# Reading the arginine-rich face of a Variovorax ferredoxin subunit

A tryptophan sits exposed in a loop of this target, a few residues past a cysteine-threonine-histidine-glycine stretch of the kind that helps hold an iron-sulfur cluster. It offers a binder a broad aromatic surface on a face otherwise crowded with arginines. The target is the non-heme iron oxygenase ferredoxin subunit from Variovorax, and the chain shown may be one domain of it.

Everything said here about structure or binding comes from computed predictions; nothing has been measured.

Target sequence: MTVRLCQWSDVLEGIPLRVVGPRSRQLAVFRVGEEVYVTEAACTHGRAWLTEGGQQGHHVHCPLHGGVFDVRTGASVSPPCTVALRTYRARVEAGFVNLAAEPTETR

The binder is a nanobody, and both chains are numbered sequentially from their first residue.

Starting binder sequence: QVQLVESGGGLAKPGGSLRLSCVATGTIFGIWIMGWYRQAPGKDRELVAEIIGESFTQYADSVKGRFTISRDDAKNAVYLQMSDLKSEDTAVYYCNIDAPDPSSPYGEGIDYWGQGTRVTVSS

The two are predicted to dock like this:
């Protein structure tokens, strides 16, 4: 079963949307044209929400220290931050943004 | 092969303190999130605390101001300092580490879980 996050129409180009995901985690939803990307909303470098920092294309900026991440991979683009963002596979289906997978338990 | 080794549980009196430790062994890199969950008898497992990246912490309302989570990425370790313990804190505490799944083509993660360490708070 897929996890529904939000309506696709609520996700605006360049304006990330913060939503509640599995395990009550705060996720960020990004739109680039017809593409959707989902990451953890919490910045890995400091206590800030990435959805408050701005988006330019596939790059999101942390509002606290100016760290930049690529939303496609979670990779840090800006050198002081070395911890990548957690990313989630997502698709737009029937007008909703849905997660394709959830974090799995390991043995 | 990654394994989480927990320690620091045990018996405490109300108002007392314990420090839980969890260290990941094996090859693991790029850890996103570290956390502690707990499960009391007859109840569902619940989040106690998590730390996302370097310093973004979140806590269950019932432990705010009493518990502190921290992480040490050089050791792949996460800690839970528990203070002002109450009988309601009695549970098995589980370490959780969320890291990239190296086999995932889409950047998905694997959750690693410890076996649990028992904390008992009684007078």

In the starting model, F56 in the binder's CDR2 covers the target's W49, along with A42, R47 and A48. Binder acids answer the target's arginines: E50 and D98 pair with R25, D98 also with R86, D111 with R23, and E108 with R89. W32 in CDR1 lies over L85 and R86, and the CDR3 backbone runs beside T87. Each design below changes the current lead, which is replaced only when a design is predicted to beat it.

## E50I

E50 sits in CDR2 and forms a salt bridge with the target's R25. The mutation replaces that acid with a branched, greasy side chain.

Binding-wise, the E50I variant is predicted to be impaired, so the starting design remains the current lead. The model offers no reliable placement for I50, so its new contacts can't be read. The likely cost is electrostatic, since isoleucine has no charge to offer R25.

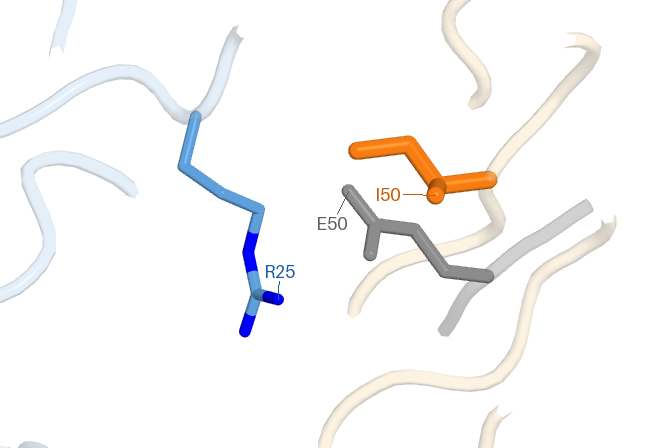
Close-up of E50I, with the old side chain in gray, the new one in orange and the target's R25 in blue. Only one of the repeated predictions is pictured each time, with dashes for its possible hydrogen bonds; only those that persist from model to model count as bonds in the text.

## I31W/W32E/I52L

Two of these mutations are in CDR1. I31 only grazes the target's V83, while W32 packs on L85 and R86 and its side chain hydrogen-bonds to the backbone of A84. The third is in CDR2, where I52 packs on A42.

I'd call I31W/W32E/I52L a predicted loser for binding the target, and by a large margin. The lead stays as it was. No dependable pose comes with it, and the three changes can't be separated. Losing the aromatic surface of W32 is one plausible contributor.

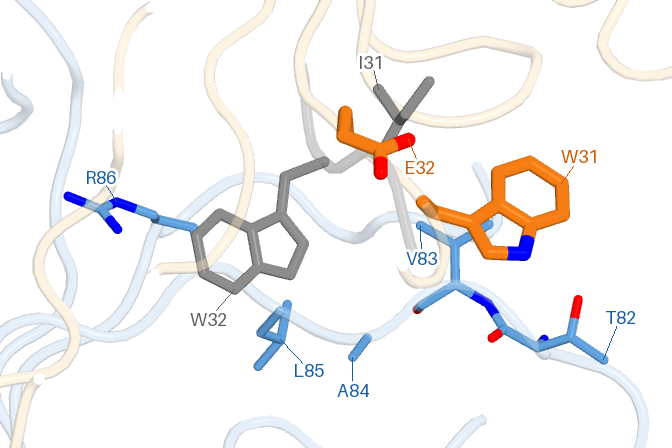
Close-up of I31W and W32E, laid onto the earlier design's pose, near the target's T82, V83, A84, L85 and R86.

## N96W

N96 lies at the start of CDR3, where it makes only slight contact with the target's R23 and R25. The mutation swaps a small polar side chain for the largest aromatic one.

Benchmarked against the current lead, the N96W variant is predicted to rank lower for binding, and it is set aside. The interface isn't modelled firmly enough to show where W96 goes. Bulk is the simplest suspect, because the asparagine has few contacts to lose.

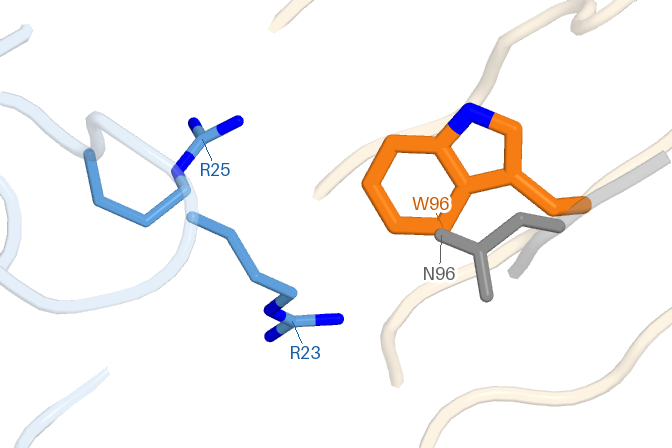
Close-up of N96W beside the target's R23 and R25.

## T57I/Y106E/Y112L

T57, in CDR2, makes a backbone hydrogen bond to the target's R47. The other two positions are in CDR3: Y106 packs on R89, and Y112 packs on T106.

Binding-wise, the T57I/Y106E/Y112L variant is predicted to be impaired, and the lead doesn't change. Its pose is too uncertain to assign new contacts. An acid at 106 could in principle suit R89, so charge alone doesn't account for the result. Two aromatic side chains go at once, which may matter, but no single mutation can be blamed.

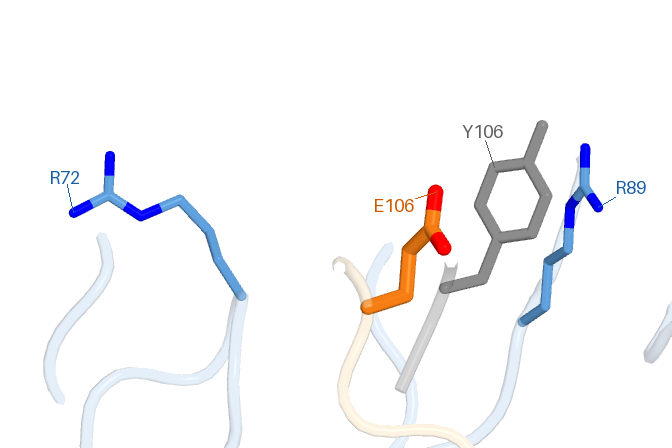
Close-up of Y106E near the target's R72 and R89.

## D98I

D98, in CDR3, forms salt bridges with both R25 and R86 of the target and also packs on R86. Isoleucine keeps some bulk but drops the charge.

I'd call D98I a loser for binding the target, as far as the prediction goes, and the starting design is still the lead. I98 has no pose worth interpreting. The probable reason is the lost negative charge, which leaves two arginines without this partner.

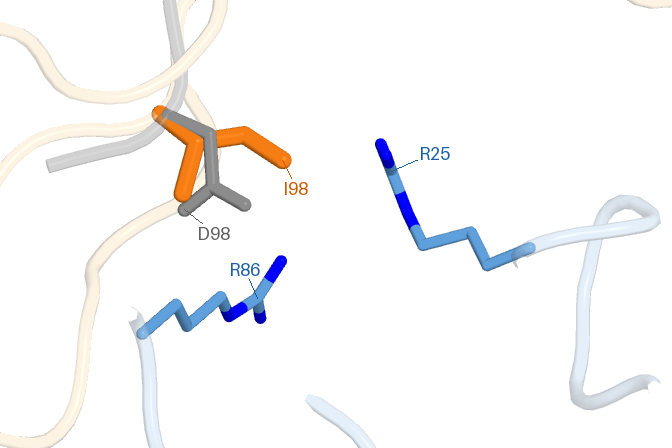
Close-up of D98I facing the target's R25 and R86.

## E108L

E108 sits further along CDR3 and forms a salt bridge with the target's R89. Leucine is similar in size but uncharged.

Benchmarked against the current lead, the E108L variant is predicted to rank lower for binding, so it isn't carried forward. The model again leaves the new side chain without a trustworthy position. Since the two side chains are close in size, loss of charge opposite R89 is the likelier explanation.

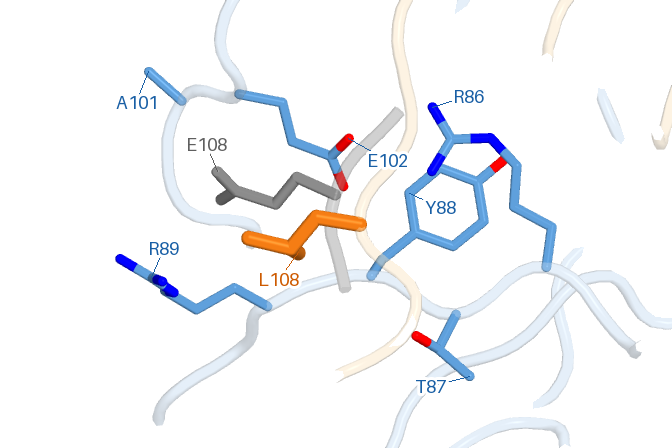
Close-up of E108L around the target's R86, T87, Y88, R89, A101 and E102.

## W32M

This mutation returns to W32 in CDR1, which packs on the target's L85 and R86 and uses its side chain to hydrogen-bond to the backbone of A84. Methionine is slimmer, flexible and unable to make that hydrogen bond.

Binding-wise, the W32M variant is predicted to be improved, and it becomes the current lead. M32 itself touches less, keeping only its packing on R86. The gains are in CDR3, where G107 now pairs backbone to backbone with T87 and the backbone of E108 also hydrogen-bonds to T87. D111 loses a backbone hydrogen bond with T106. The smaller side chain may let CDR3 settle better against T87.

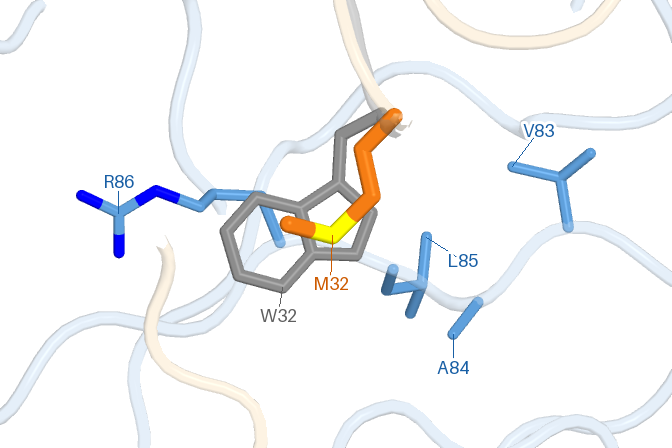
Close-up of W32M over the target's V83, A84, L85 and R86.

## D98E/G107S/E108D

All three positions are in CDR3. D98 forms salt bridges with R25 and R86, G107 holds T87 through backbone hydrogen bonds, and E108 pairs with R89 while its backbone also reaches T87. Both acids stay acidic, one longer and one shorter, and the glycine gains a small polar side chain.

I'd call D98E/G107S/E108D neutral for binding the target, on the prediction, and the W32M design stays in the lead. E98 now pairs with R23 as well as R25 and R86, S107 adds hydrogen bonds with T73, and D108 keeps its salt bridge with R89. The hold on T87 survives too. Keeping the charges probably explains why so little is lost, though the extra contacts bring no predicted gain.

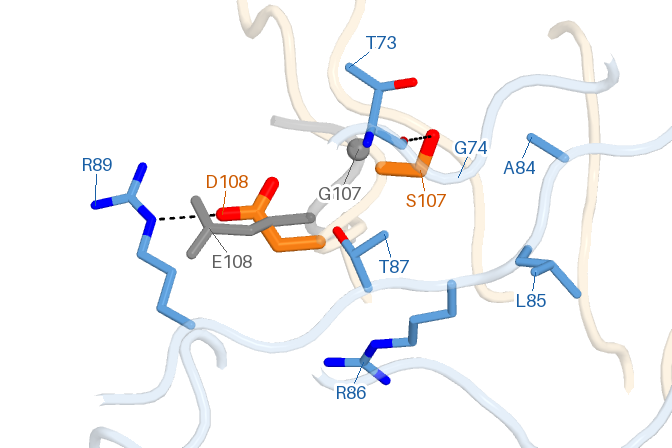
Close-up of G107S and E108D near the target's T73, G74, A84, L85, R86, T87 and R89.

## D98Q/D111W

D98 again pairs with R25 and R86, and D111, near the end of CDR3, forms a salt bridge with R23. One acid becomes its uncharged, polar relative and the other a large aromatic.

Benchmarked against the current lead, the D98Q/D111W variant is predicted to rank far lower for binding, and it goes no further. Neither new side chain can be placed with confidence. Removing two negative charges from an arginine cluster is a likely cause, although the bulk of W111 could contribute and the pair isn't separated.

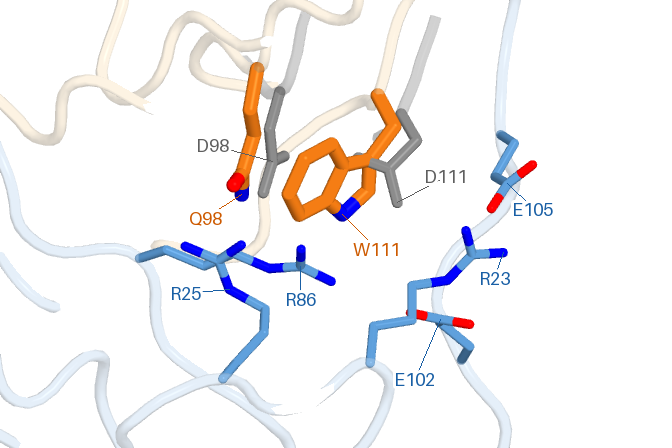
Close-up of D98Q and D111W among the target's R23, R25, R86, E102 and E105.

## M32R/P105A/Y106R

M32 packs on the target's R86. P105, in CDR3, only grazes T73, and its neighbor Y106 packs on R89 while its backbone hydrogen-bonds to T87. The mutations bring in two arginines and trim the proline to alanine.

Binding-wise, the M32R/P105A/Y106R variant is predicted to be improved, and it takes over as the current lead. R32 packs along V83, A84, L85 and R86, and its side chain hydrogen-bonds to the backbone of L85. R106 keeps its backbone bond to T87 but sits near the like-charged R89, just as R32 sits near R86. D111 gains a salt bridge with R86. The long reach of R32 may outweigh the repulsion, but the mutations are untested apart.

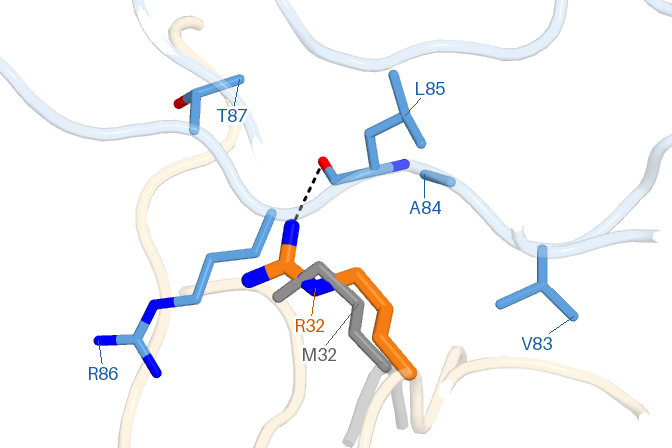
Close-up of M32R along the target's V83, A84, L85, R86 and T87.

## E54R/G107E/D111Y

E54, in CDR2, pairs backbone to backbone with T44 and both packs on and hydrogen-bonds to H45. G107 holds T87 through its backbone. D111 forms salt bridges with R23 and R86 and packs on E105.

I'd call E54R/G107E/D111Y a clear loser for binding the target, with a large predicted drop, so the lead is unchanged. R54 keeps the T44 pairing and the packing on H45. E107 packs on T73 but loses its bonds to T87, and the E108 backbone bond there goes too. Y111 touches R23, R25, R86 and E105, yet has no charge to pair with the arginines. The lost backbone bonds and the lost acid are both plausible causes.

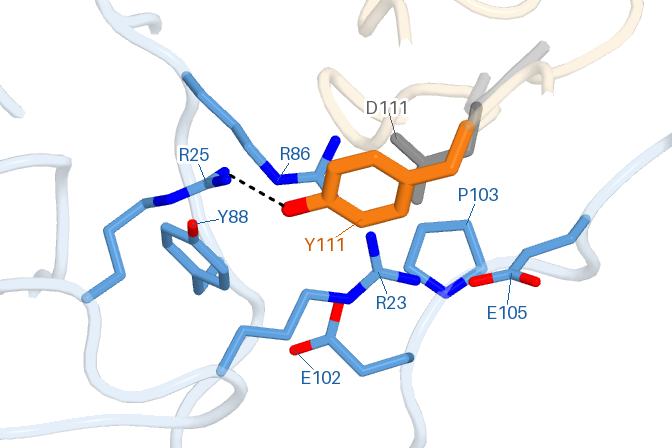
Close-up of D111Y by the target's R23, R25, R86, Y88, E102, P103 and E105.

## A105Y/R106E/G107L

Three neighbors in CDR3 change together. A105 barely meets T73, R106 hydrogen-bonds to T87 through its backbone with its side chain near the like-charged R89, and G107 makes its usual backbone bonds to T87.

Benchmarked against the current lead, the A105Y/R106E/G107L variant is predicted to rank lower for binding and is dropped. E106 does gain a salt bridge with R89, while Y105 finds no lasting contact. L107 keeps only part of its bonding to T87, and E108 loses its backbone bond there. The weakened hold on T87 may cost more than the new salt bridge returns, though the three mutations remain entangled.

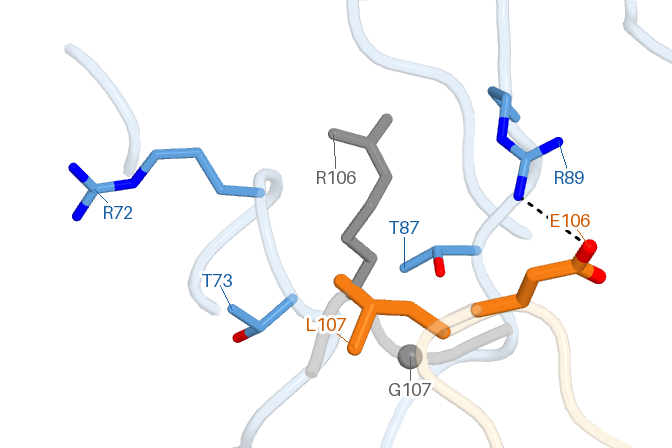
Close-up of R106E and G107L, with the old binder laid onto the new pose, near the target's R72, T73, T87 and R89.

## F56W/E108N

F56 is the CDR2 aromatic that packs on A42, R47, A48 and W49. E108 forms its salt bridge with R89 and hydrogen-bonds to T87 through its backbone.

Binding-wise, the F56W/E108N variant is predicted to be severely impaired, and the lead holds. The pose is too unsettled to show what either new residue does. W56 is still aromatic but larger, and N108 is polar but uncharged. Either the extra bulk or the missing charge could be responsible.

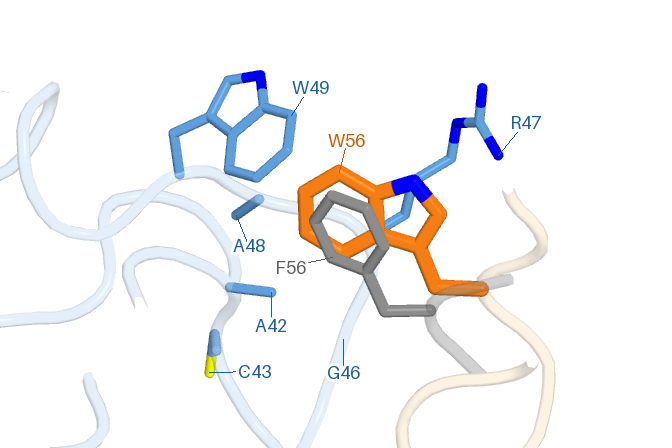
Close-up of F56W against the target's A42, C43, G46, R47, A48 and W49.

## D98E

In the current lead, D98 packs on the target's R86 and forms a salt bridge with it. This mutation lengthens the acid by one carbon and changes nothing else.

I'd call D98E a winner for binding the target, by prediction, and it becomes the current lead. E98 makes the same two kinds of contact with R86, while N96 loses a hydrogen bond to R23. The charge is preserved, but the listed contacts don't explain why the longer side chain does better.

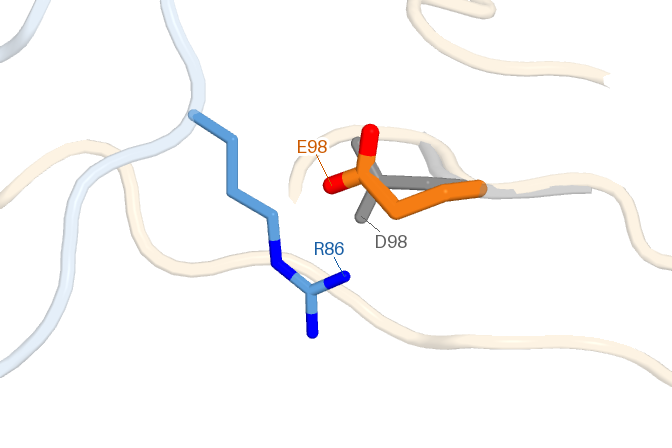
Close-up of D98E at the target's R86.

## G107N

G107 makes backbone hydrogen bonds with T87. Asparagine adds a polar side chain to a position that has had none in the lead.

Benchmarked against the current lead, the G107N variant is predicted to rank lower for binding, so the glycine stays. N107 gains a side-chain hydrogen bond to the backbone of T73 and packs on A84, and N96 and D111 both pick up contacts with R25. Against that, part of the bonding between 107 and T87 disappears, as does the E108 backbone bond to T87. The side chain's added size probably disturbs this stretch.

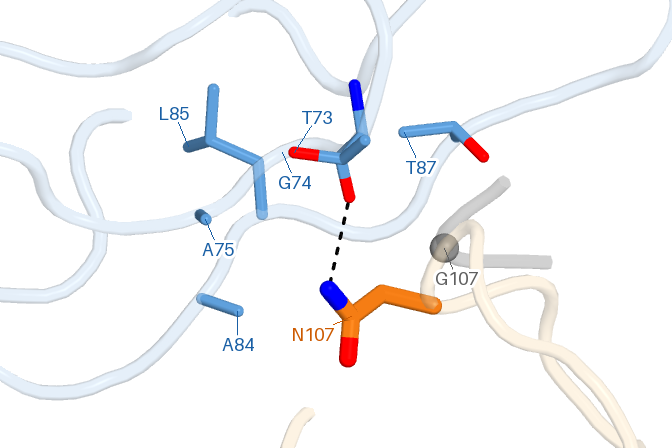
Close-up of G107N near the target's T73, G74, A75, A84, L85 and T87.

## Y112H

Y112, at the end of CDR3, has no lasting target contact in the current lead. Histidine is a smaller ring with a more polar character.

Binding-wise, the Y112H variant is predicted to be essentially unchanged, and the lead is kept. H112 finds no lasting contact either. That fits a side chain with little direct role in this interface.

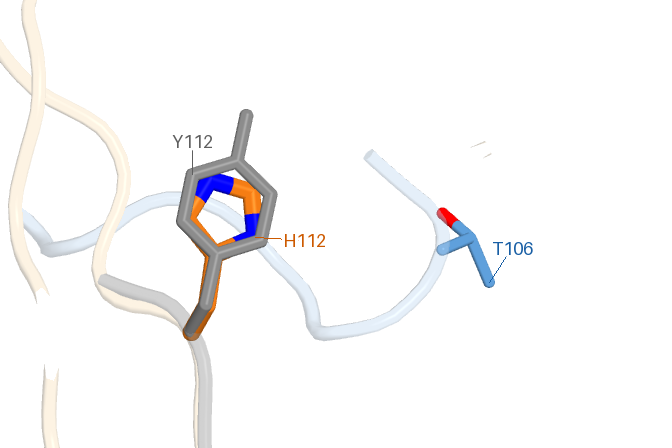
Close-up of Y112H near the target's T106.

## E50I/T57I

Both mutations are in CDR2. E50 forms a salt bridge with the target's R25, and T57 makes only slight contact with R47. Each becomes isoleucine.

I'd call E50I/T57I a winner for binding the target, again as a prediction, and this design becomes the current lead. I50 packs on R25 in place of the salt bridge, and I57 makes a backbone hydrogen bond to R47. Framework residues L47 and W113 now pack on S24 and R23, while R32 loses its packing on A84. Added greasy contact may help, but the contacts don't settle why E50I fares better here than it does alone in the starting design. The surrounding residues differ, and T57I comes with it.

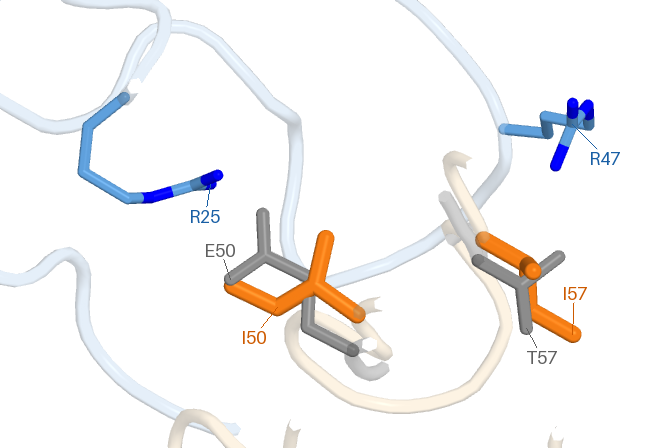
Close-up of E50I and T57I with the target's R25 and R47.

## G107A

G107 still holds T87 through backbone hydrogen bonds. Alanine is the smallest step away from glycine, adding a single methyl group.

Benchmarked against the current lead, the G107A variant is predicted to rank lower for binding, and it isn't adopted. A107 keeps its backbone pairing with T87 but loses the further bond there, and E108 loses its own. R32 no longer packs on L85 and sits close to the like-charged R86. Even a methyl group seems to be more than this spot accepts comfortably.

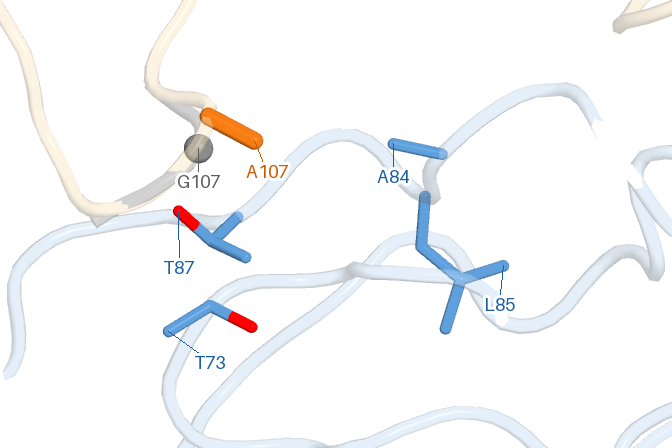
Close-up of G107A near the target's T73, A84, L85 and T87.

## The final design

The best design overall is the E50I/T57I variant. Relative to the start it carries W32R, E50I, T57I, D98E, P105A and Y106R, and it is predicted to bind far better, with a confidently modelled interface.

Final binder sequence: QVQLVESGGGLAKPGGSLRLSCVATGTIFGIRIMGWYRQAPGKDRELVAIIIGESFIQYADSVKGRFTISRDDAKNAVYLQMSDLKSEDTAVYYCNIEAPDPSSARGEGIDYWGQGTRVTVSS

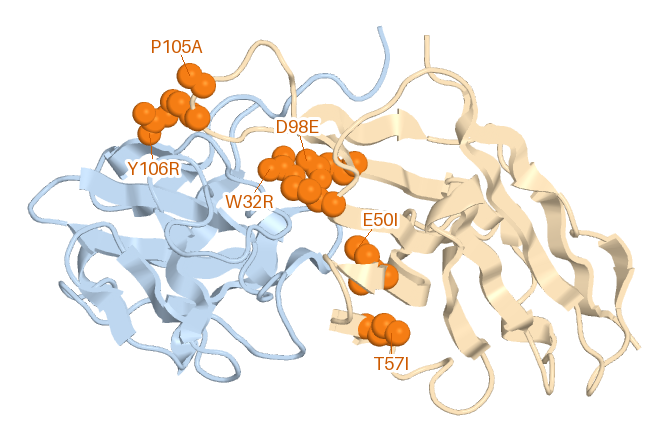
The whole final complex, with the target in pale blue, the binder in pale orange and the side chains that differ from the start as orange spheres.

## What this target wants from a binder

The predictions favor keeping acids opposite the arginines. At 98, a glutamate facing R86 is preferred to aspartate, and isoleucine is disfavored. At 108, an acid facing R89 is favored: leucine ranks lower, aspartate is tolerated within a neutral combination, and asparagine appears only in a failing pair. At 111, aspartate looks worth keeping, since tryptophan and tyrosine both appear in designs that fall far behind, though never alone.

Not every arginine needs an acid. Isoleucine at 50 is favored beside R25 in the final setting, together with I57, but not alone in the starting one. At 106, arginine is carried in a winning combination, and glutamate sits in two losing ones despite facing R89.

The T87 contact calls for a bare backbone. Glycine at 107 is favored over alanine and asparagine, each tested alone, and both substitutions cost backbone bonds to T87. Serine is tolerated in one combination that keeps those bonds.

At 32, a long, flexible side chain is favored over tryptophan along V83, L85 and R86. Methionine shows this alone, and arginine extends it in combination. For W49, the predictions support leaving F56 in place, with the caution that its only replacement was tested alongside a change at 108. Bulk at 96 is best avoided, while 112 looks free to vary, at least to histidine.